Q: What surface does this minibinder cover on its target, a DUF3833 family protein from Sphingomonas?

Target: MRVWTVAAALAATLPSAATAKGPIDPIAFFTGRSHGEATLKVLLQPTTTVTVESIGKRGRNGTLILDQRVRQEGKEAKSRRWVLRRLAPGRYTGTLSDAVGPVTVTSDTQAVQIRYEMKDGLQVEQTLTPQERGRVMDNLMRVRKLGLIVATLQERIEKR

Starting binder: SMEEARKLLREIYRLWRKIRRMERSGEASPEEIERYKRMKDEKLIEYFRLYKRNGGFSLFSED

This is the structural model for those sequences.
Amino acid sequence: MRVWTVAAALAATLPSAATAKGPIDPIAFFTGRSHGEATLKVLLQPTTTVTVESIGKRGRNGTLILDQRVRQEGKEAKSRRWVLRRLAPGRYTGTLSDAVGPVTVTSDTQAVQIRYEMKDGLQVEQTLTPQERGRVMDNLMRVRKLGLIVATLQERIEKR
Amino acid sequence: SMEEARKLLREIYRLWRKIRRMERSGEASPEEIERYKRMKDEKLIEYFRLYKRNGGFSLFSED
């Protein structure tokens, strides 16, 4: 009498930035192309719309080089470049072209937190929350000067 | 005027440093800390009104 071992077909689960197995990996999400649509509210100014076209490429040591083209209603378009590297699961560091000093990124299973300073003492916090099985990131950005929120941005980022 | 904005910014930074000290020391009440934060915020909003007259704040513009 032989016992048949039924080899369960391994469904290869492709990892995404939003998997429940470990901390969210923003490098995985932003590798490749993505498109963001946002509203921006700046203190004492009317709400405007913003679009962001992004292309992320991997460097030799797994670094993410992310180029963004930011188009705000009524303003000239602006390019931003991020360079991010992973220090440990859920911990990253890097640079942003319009940041002063380092960019820090942390993540857990629920969200990605991004912090950096821009010129003139602007402190920026971004919270990215995966949606739609990791195909989408909702981004809430708050900009503070000396503790006062001076701008907020709410963005939906879609992986292409 | 730029002179008014600079003076106001110095006042705002003085308040900000005081608030941070009160928070670190733990000696001030939450109500007192909040009162100073409101004073700082009111002055900072006024600073942005003056700043707006001189070209305004832009988050994503080259300047």

A: It covers a largely hydrophobic stretch of strands and their adjoining loops. The binder's two helices meet the target's K145 to L148, with the second also reaching the loop at L43 and L44. The binder's C-terminal loop lays F57, L59 and F60 across the strands. All structures and binding outcomes here are computed predictions, not measurements. Each variant is compared with the reference, the best design so far.

Q: What does F to Y at position 60, in the binder's loop, do?

A: Predicted binding is unchanged. Tyrosine keeps phenylalanine's contacts with the target's L40, V70 and R80 but loses L153, while the binder's L59 picks up L40. The site seems to accommodate a hydroxyl without rewarding it.

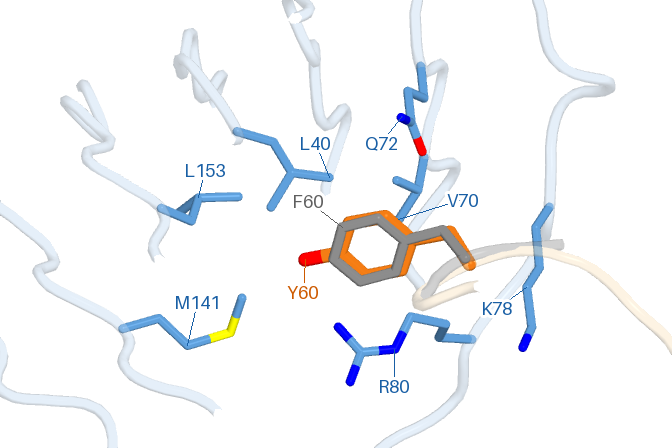
F to Y at position 60 near the target's L40, V70, R80 and L153, with the old side chain gray, the new one orange and target residues blue. Here and below, any dashes link polar atoms that lie close in one sampled model; the text goes by what most predictions agree on, which may be fewer bonds.

Q: And F to H at position 57 with L to Y at position 59, in the same loop?

A: Predicted affinity decreases sharply, and the binder cannot be placed reliably. In the reference, F57 rests on the target's V42 and L122, and L59 on M118 and V143. More polar side chains may suit this greasy surface poorly, though either substitution could be responsible.

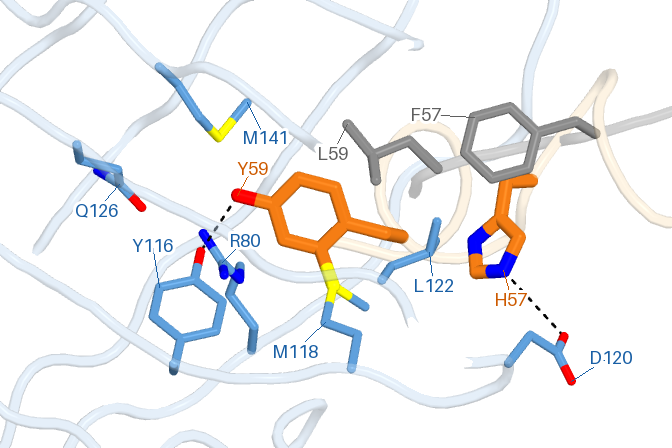
F to H at position 57 and L to Y at position 59, with the target's M118, L122 and M141.

Q: What about Y to E at position 13, in the first helix, with L to I at position 59?

A: Predicted binding is improved, and this variant becomes the reference. Glutamate touches the target's L146, as tyrosine does. Isoleucine stays against V143 but exchanges M118 for A151, so its branching near the backbone may fit the strands better. The gain cannot be assigned to either substitution alone.

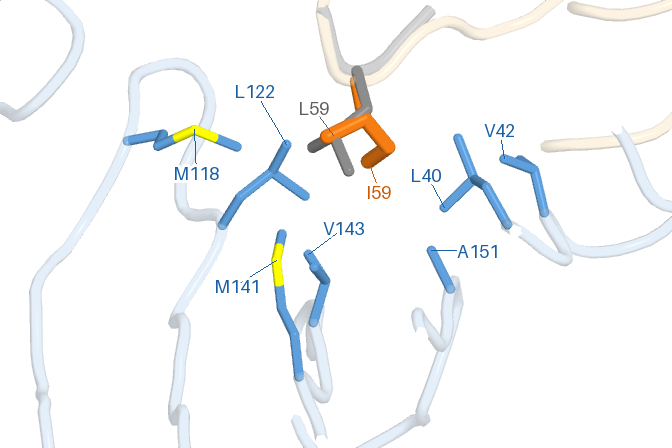
L to I at position 59, with the target's M118, V143 and A151.

Q: How does E to D at position 62, near the C-terminus, fare?

A: Predicted affinity holds steady. Both acids form a salt bridge with the target's K78, and the shorter aspartate also nestles against it. Either length apparently serves.

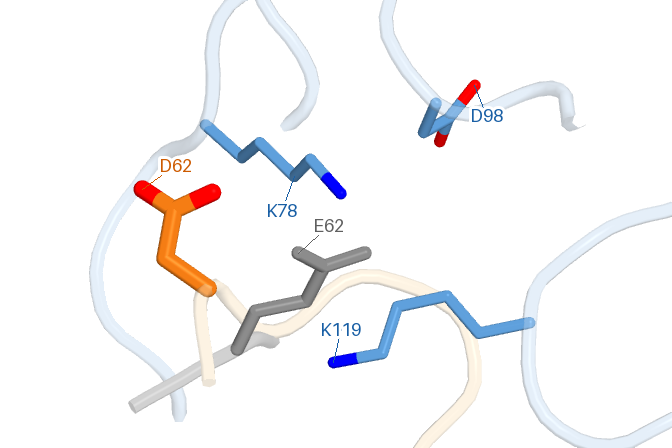
E to D at position 62, with the target's K78.

Q: What follows from L to W at position 44 with Y to L at position 47, in the second helix?

A: Predicted binding is far weaker, with no dependable arrangement of the complex. In the reference, the binder's L44 fits against the target's K145, L146 and L148, while Y47 only grazes K145. Tryptophan may be too bulky there, but losing the tyrosine could also matter.

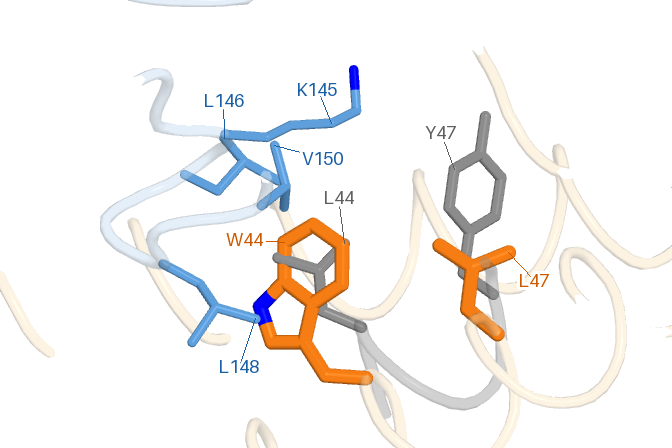
L to W at position 44 and Y to L at position 47, with the target's K145, L146 and L148.

Q: And E to M at position 13 with K to M at position 52, one in each helix?

A: The pair is predicted to weaken binding. M13 still touches the target's L146. K52's hydrogen bond to the backbone of the target's L44, which methionine's side chain cannot donate, gives way to contact with Q45, and the binder's F60 gains M141. The lost bond or either lost charge might contribute.

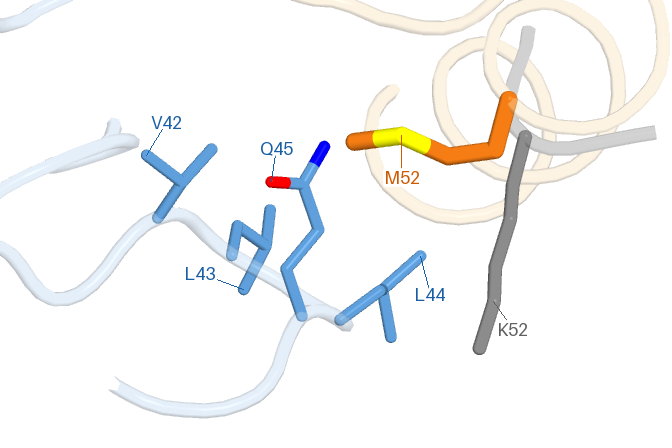
K to M at position 52, with the target's L44 and Q45.

Q: What does L to R at position 9, in the first helix, do?

A: Predicted affinity decreases. Leucine only brushes the target's K145 and L146, and arginine makes no lasting contact. Repulsion from K145 is conceivable, as is the loss of hydrophobic packing.

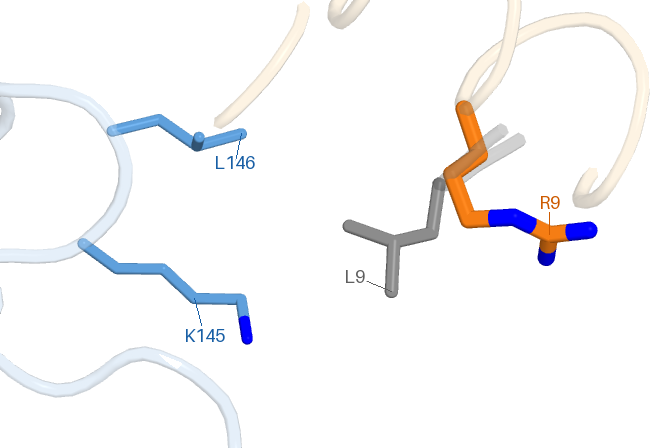
L to R at position 9, with the target's K145 and L146.

Q: And the opposite charge, L to E at position 9?

A: Predicted binding is reduced here too. Glutamate also fails to settle against the target, although the binder's F60 gains M141. Since both charges fare worse, the likelier cause is losing leucine, which may help hold the binder's helices together.

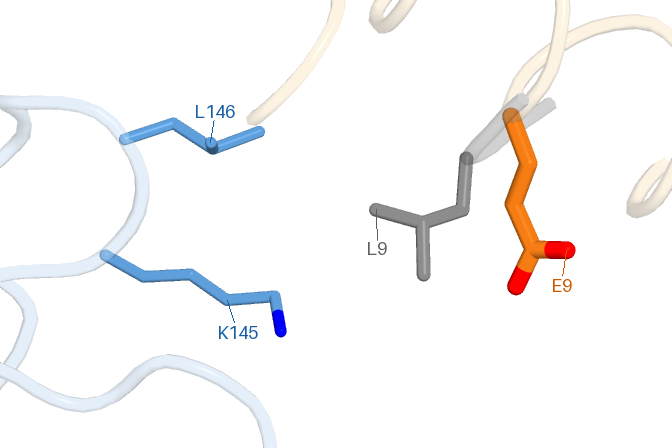
L to E at position 9, with the target's K145 and L146.

Q: What about K to A at position 40 with D to I at position 41, in the second helix?

A: Predicted affinity falls steeply, and the binder's placement becomes uncertain. In the reference, K40 donates a hydrogen bond to the backbone of the target's L146, and D41 lies against L148. Alanine cannot make that bond, which may unmoor the helix, but its effect is inseparable from isoleucine's.

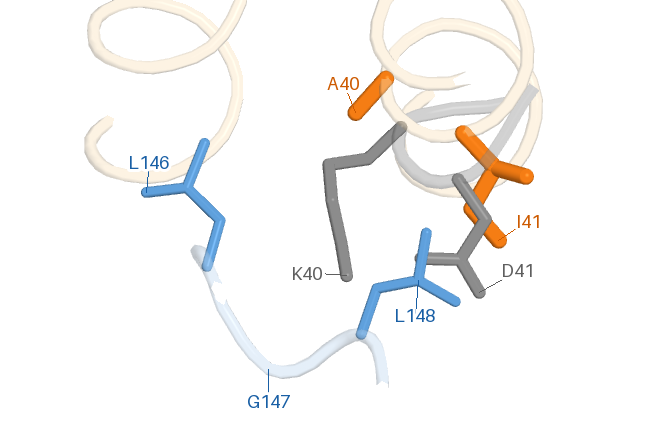
K to A at position 40 and D to I at position 41, with the target's L146, G147 and L148.

Q: How does F to W at position 60 compare?

A: Predicted binding stays about the same. Tryptophan keeps the target's L40, V70 and R80 and adds packing and a hydrogen bond with Q72. It gives up L153, however, and the binder's I59 loses V143. Gains and losses may cancel, so F60 stays.

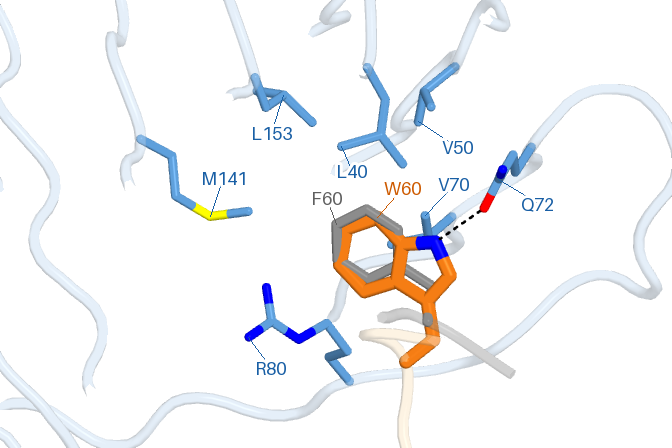
F to W at position 60, with the target's L40, V70, Q72, R80 and L153.

Q: And I to V at position 12, in the first helix, with F to Y at position 57?

A: Predicted affinity is essentially unchanged. Valine meets the target's L146 more fully than isoleucine does. Tyrosine keeps the backbone hydrogen bond to Q45 but loses phenylalanine's packing with V42, L122 and V150, and the binder's F60 loses L153. One substitution may offset the other, or those contacts may be dispensable.

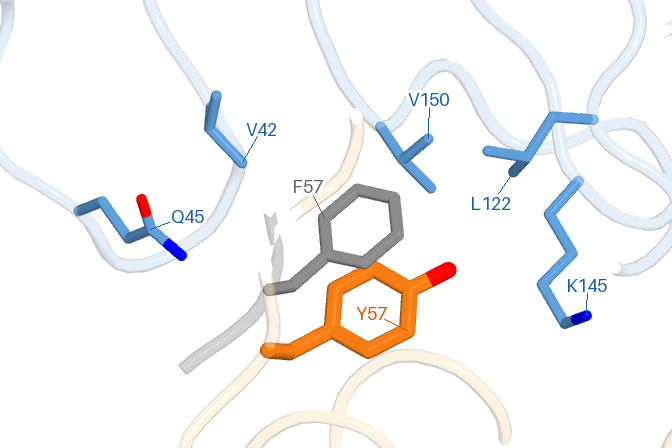
F to Y at position 57, with the target's V42, Q45, L122 and V150.

Q: What comes of K to W at position 52 with G to H at position 56, in the loop?

A: There is no real change in predicted binding. Tryptophan trades lysine's hydrogen bond for packing against the target's V42, Q45 and V150. Histidine loses glycine's faint contact with Q45, and the binder's F57 loses V150 and its bond to Q45. K52's hydrogen bond thus looks replaceable, perhaps when a large ring compensates.

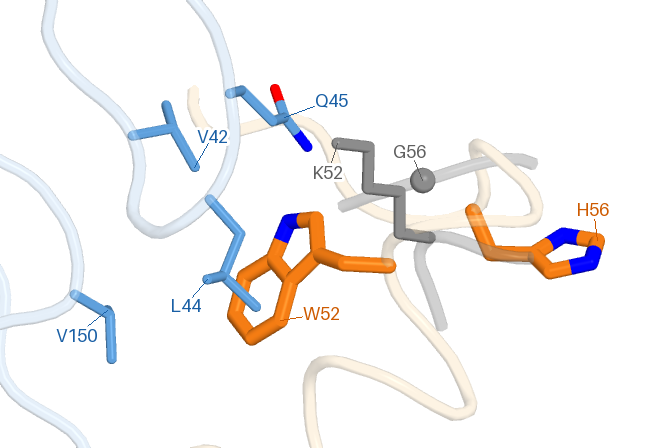
K to W at position 52 and G to H at position 56, with the target's V42, Q45 and V150.

Q: What about F to T at position 48, in the second helix?

A: Predicted binding is weaker. Phenylalanine spans the target's L43, K145 and V150, whereas threonine reaches only the target's L43 and L44. The binder's F57 gains K145 but loses V42. A small, polar side chain probably leaves this hydrophobic space underfilled.

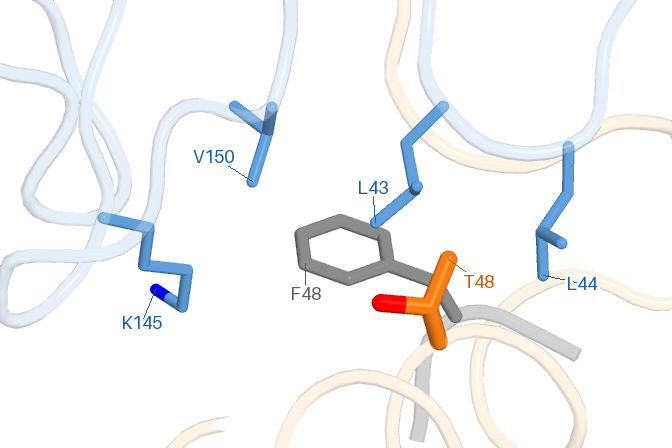
F to T at position 48, with the target's L43, L44, K145 and V150.

Q: And S to D at position 61, in the loop?

A: Predicted affinity is much the same. Serine skims the target's K75, while aspartate makes a backbone hydrogen bond to K78 and the binder's E62 gains contact with the target's E76. A backbone bond needs no particular side chain, and the added charge brings no evident benefit.

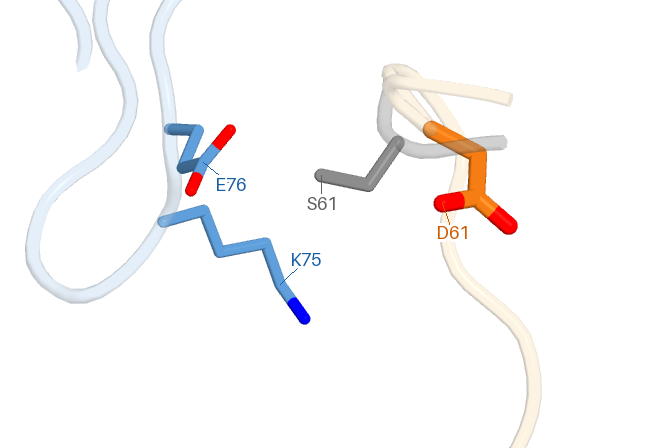
S to D at position 61, with the target's K75 and E76.

Q: What does L to D at position 44 do?

A: It is predicted to weaken binding greatly, leaving no trustworthy placement. This substitution alone removes leucine's fit against the target's K145, L146 and L148. Partly burying a carboxylate beside those leucines is probably costly, even with a lysine nearby.

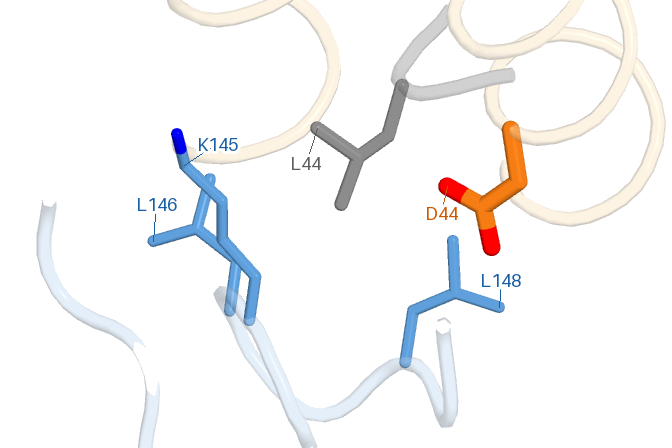
L to D at position 44, with the target's K145, L146 and L148.

Q: And I to A at position 12?

A: Predicted affinity increases, making this variant the reference. Alanine, like isoleucine, has only glancing contact with the target's L146, but the binder's K40 now lies against that leucine as well as bonding to its backbone. Alanine favors helices and may let this region settle closer, though the contacts offer only a partial explanation.

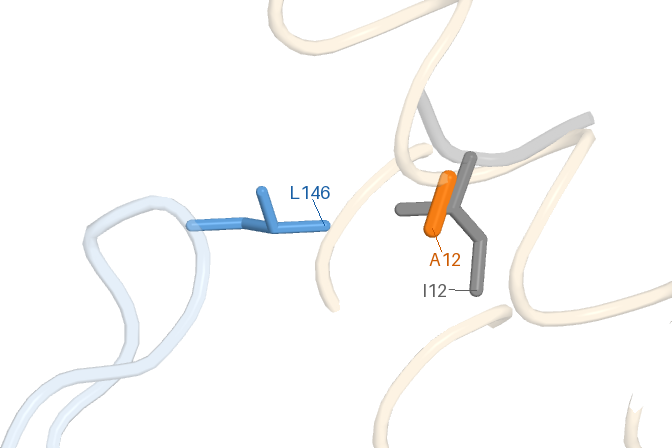
I to A at position 12, with the target's L146.

Q: What about S to A at position 58, in the loop?

A: Predicted binding is unaffected. Serine lightly touches the target's Q72 and K75, and alanine only K75. The hydroxyl appears to contribute little, and serine stays.

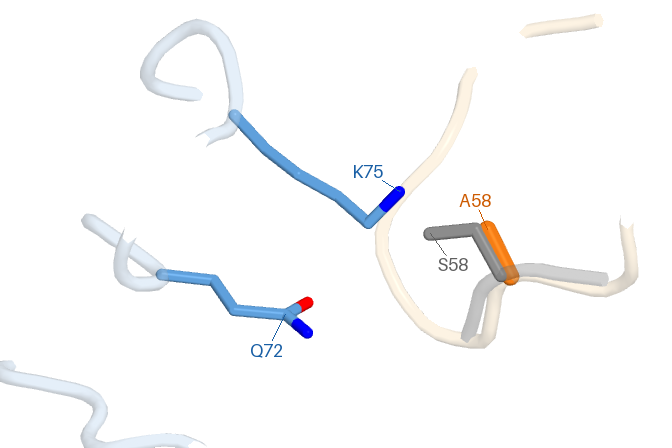
S to A at position 58, with the target's Q72 and K75.

Q: Which design is best overall?

A: The one carrying I to A at position 12, Y to E at position 13 and L to I at position 59. Its predicted binding is stronger than the starting design's, and its interface is modelled with confidence.

Final binder: SMEEARKLLREAERLWRKIRRMERSGEASPEEIERYKRMKDEKLIEYFRLYKRNGGFSIFSED

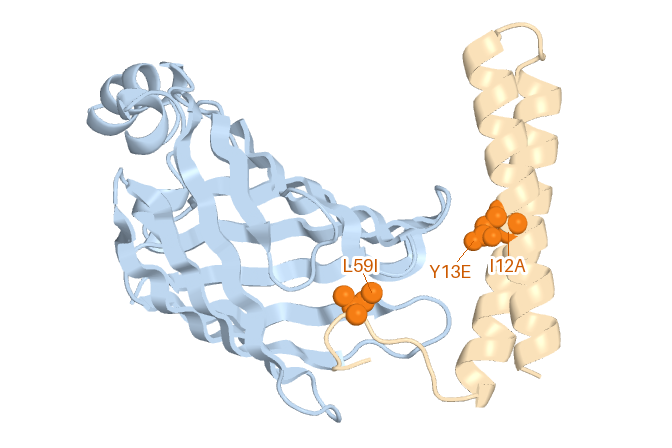
The final complex, with the target pale blue, the binder pale orange and side chains that differ from the start as orange spheres.

Q: What does this target want from a binder?

A: The predictions favor hydrophobic packing around the target's K145 to V150, edged by hydrogen bonds to its backbone. In the binder's second helix, that means leucine at 44 and a large hydrophobic residue such as phenylalanine at 48. K40 and D41 are worth keeping, though they are tested only together. In the first helix, alanine at 12 and leucine at 9 are favored, while E13 and W16 lie against the target's L146.

Across the strands, the predictions favor an aromatic residue at 60, where F, Y and W all serve, alongside phenylalanine at 57 and an aliphatic residue at 59. The support for I59 is shared with E13. Positions 58, 61 and 62 tolerate the modest changes tried.

They disfavor charge at 9, aspartate at 44 and threonine at 48. Also best avoided are the pairs H57 with Y59, W44 with L47, A40 with I41, and M13 with M52, although the individual culprits remain unresolved.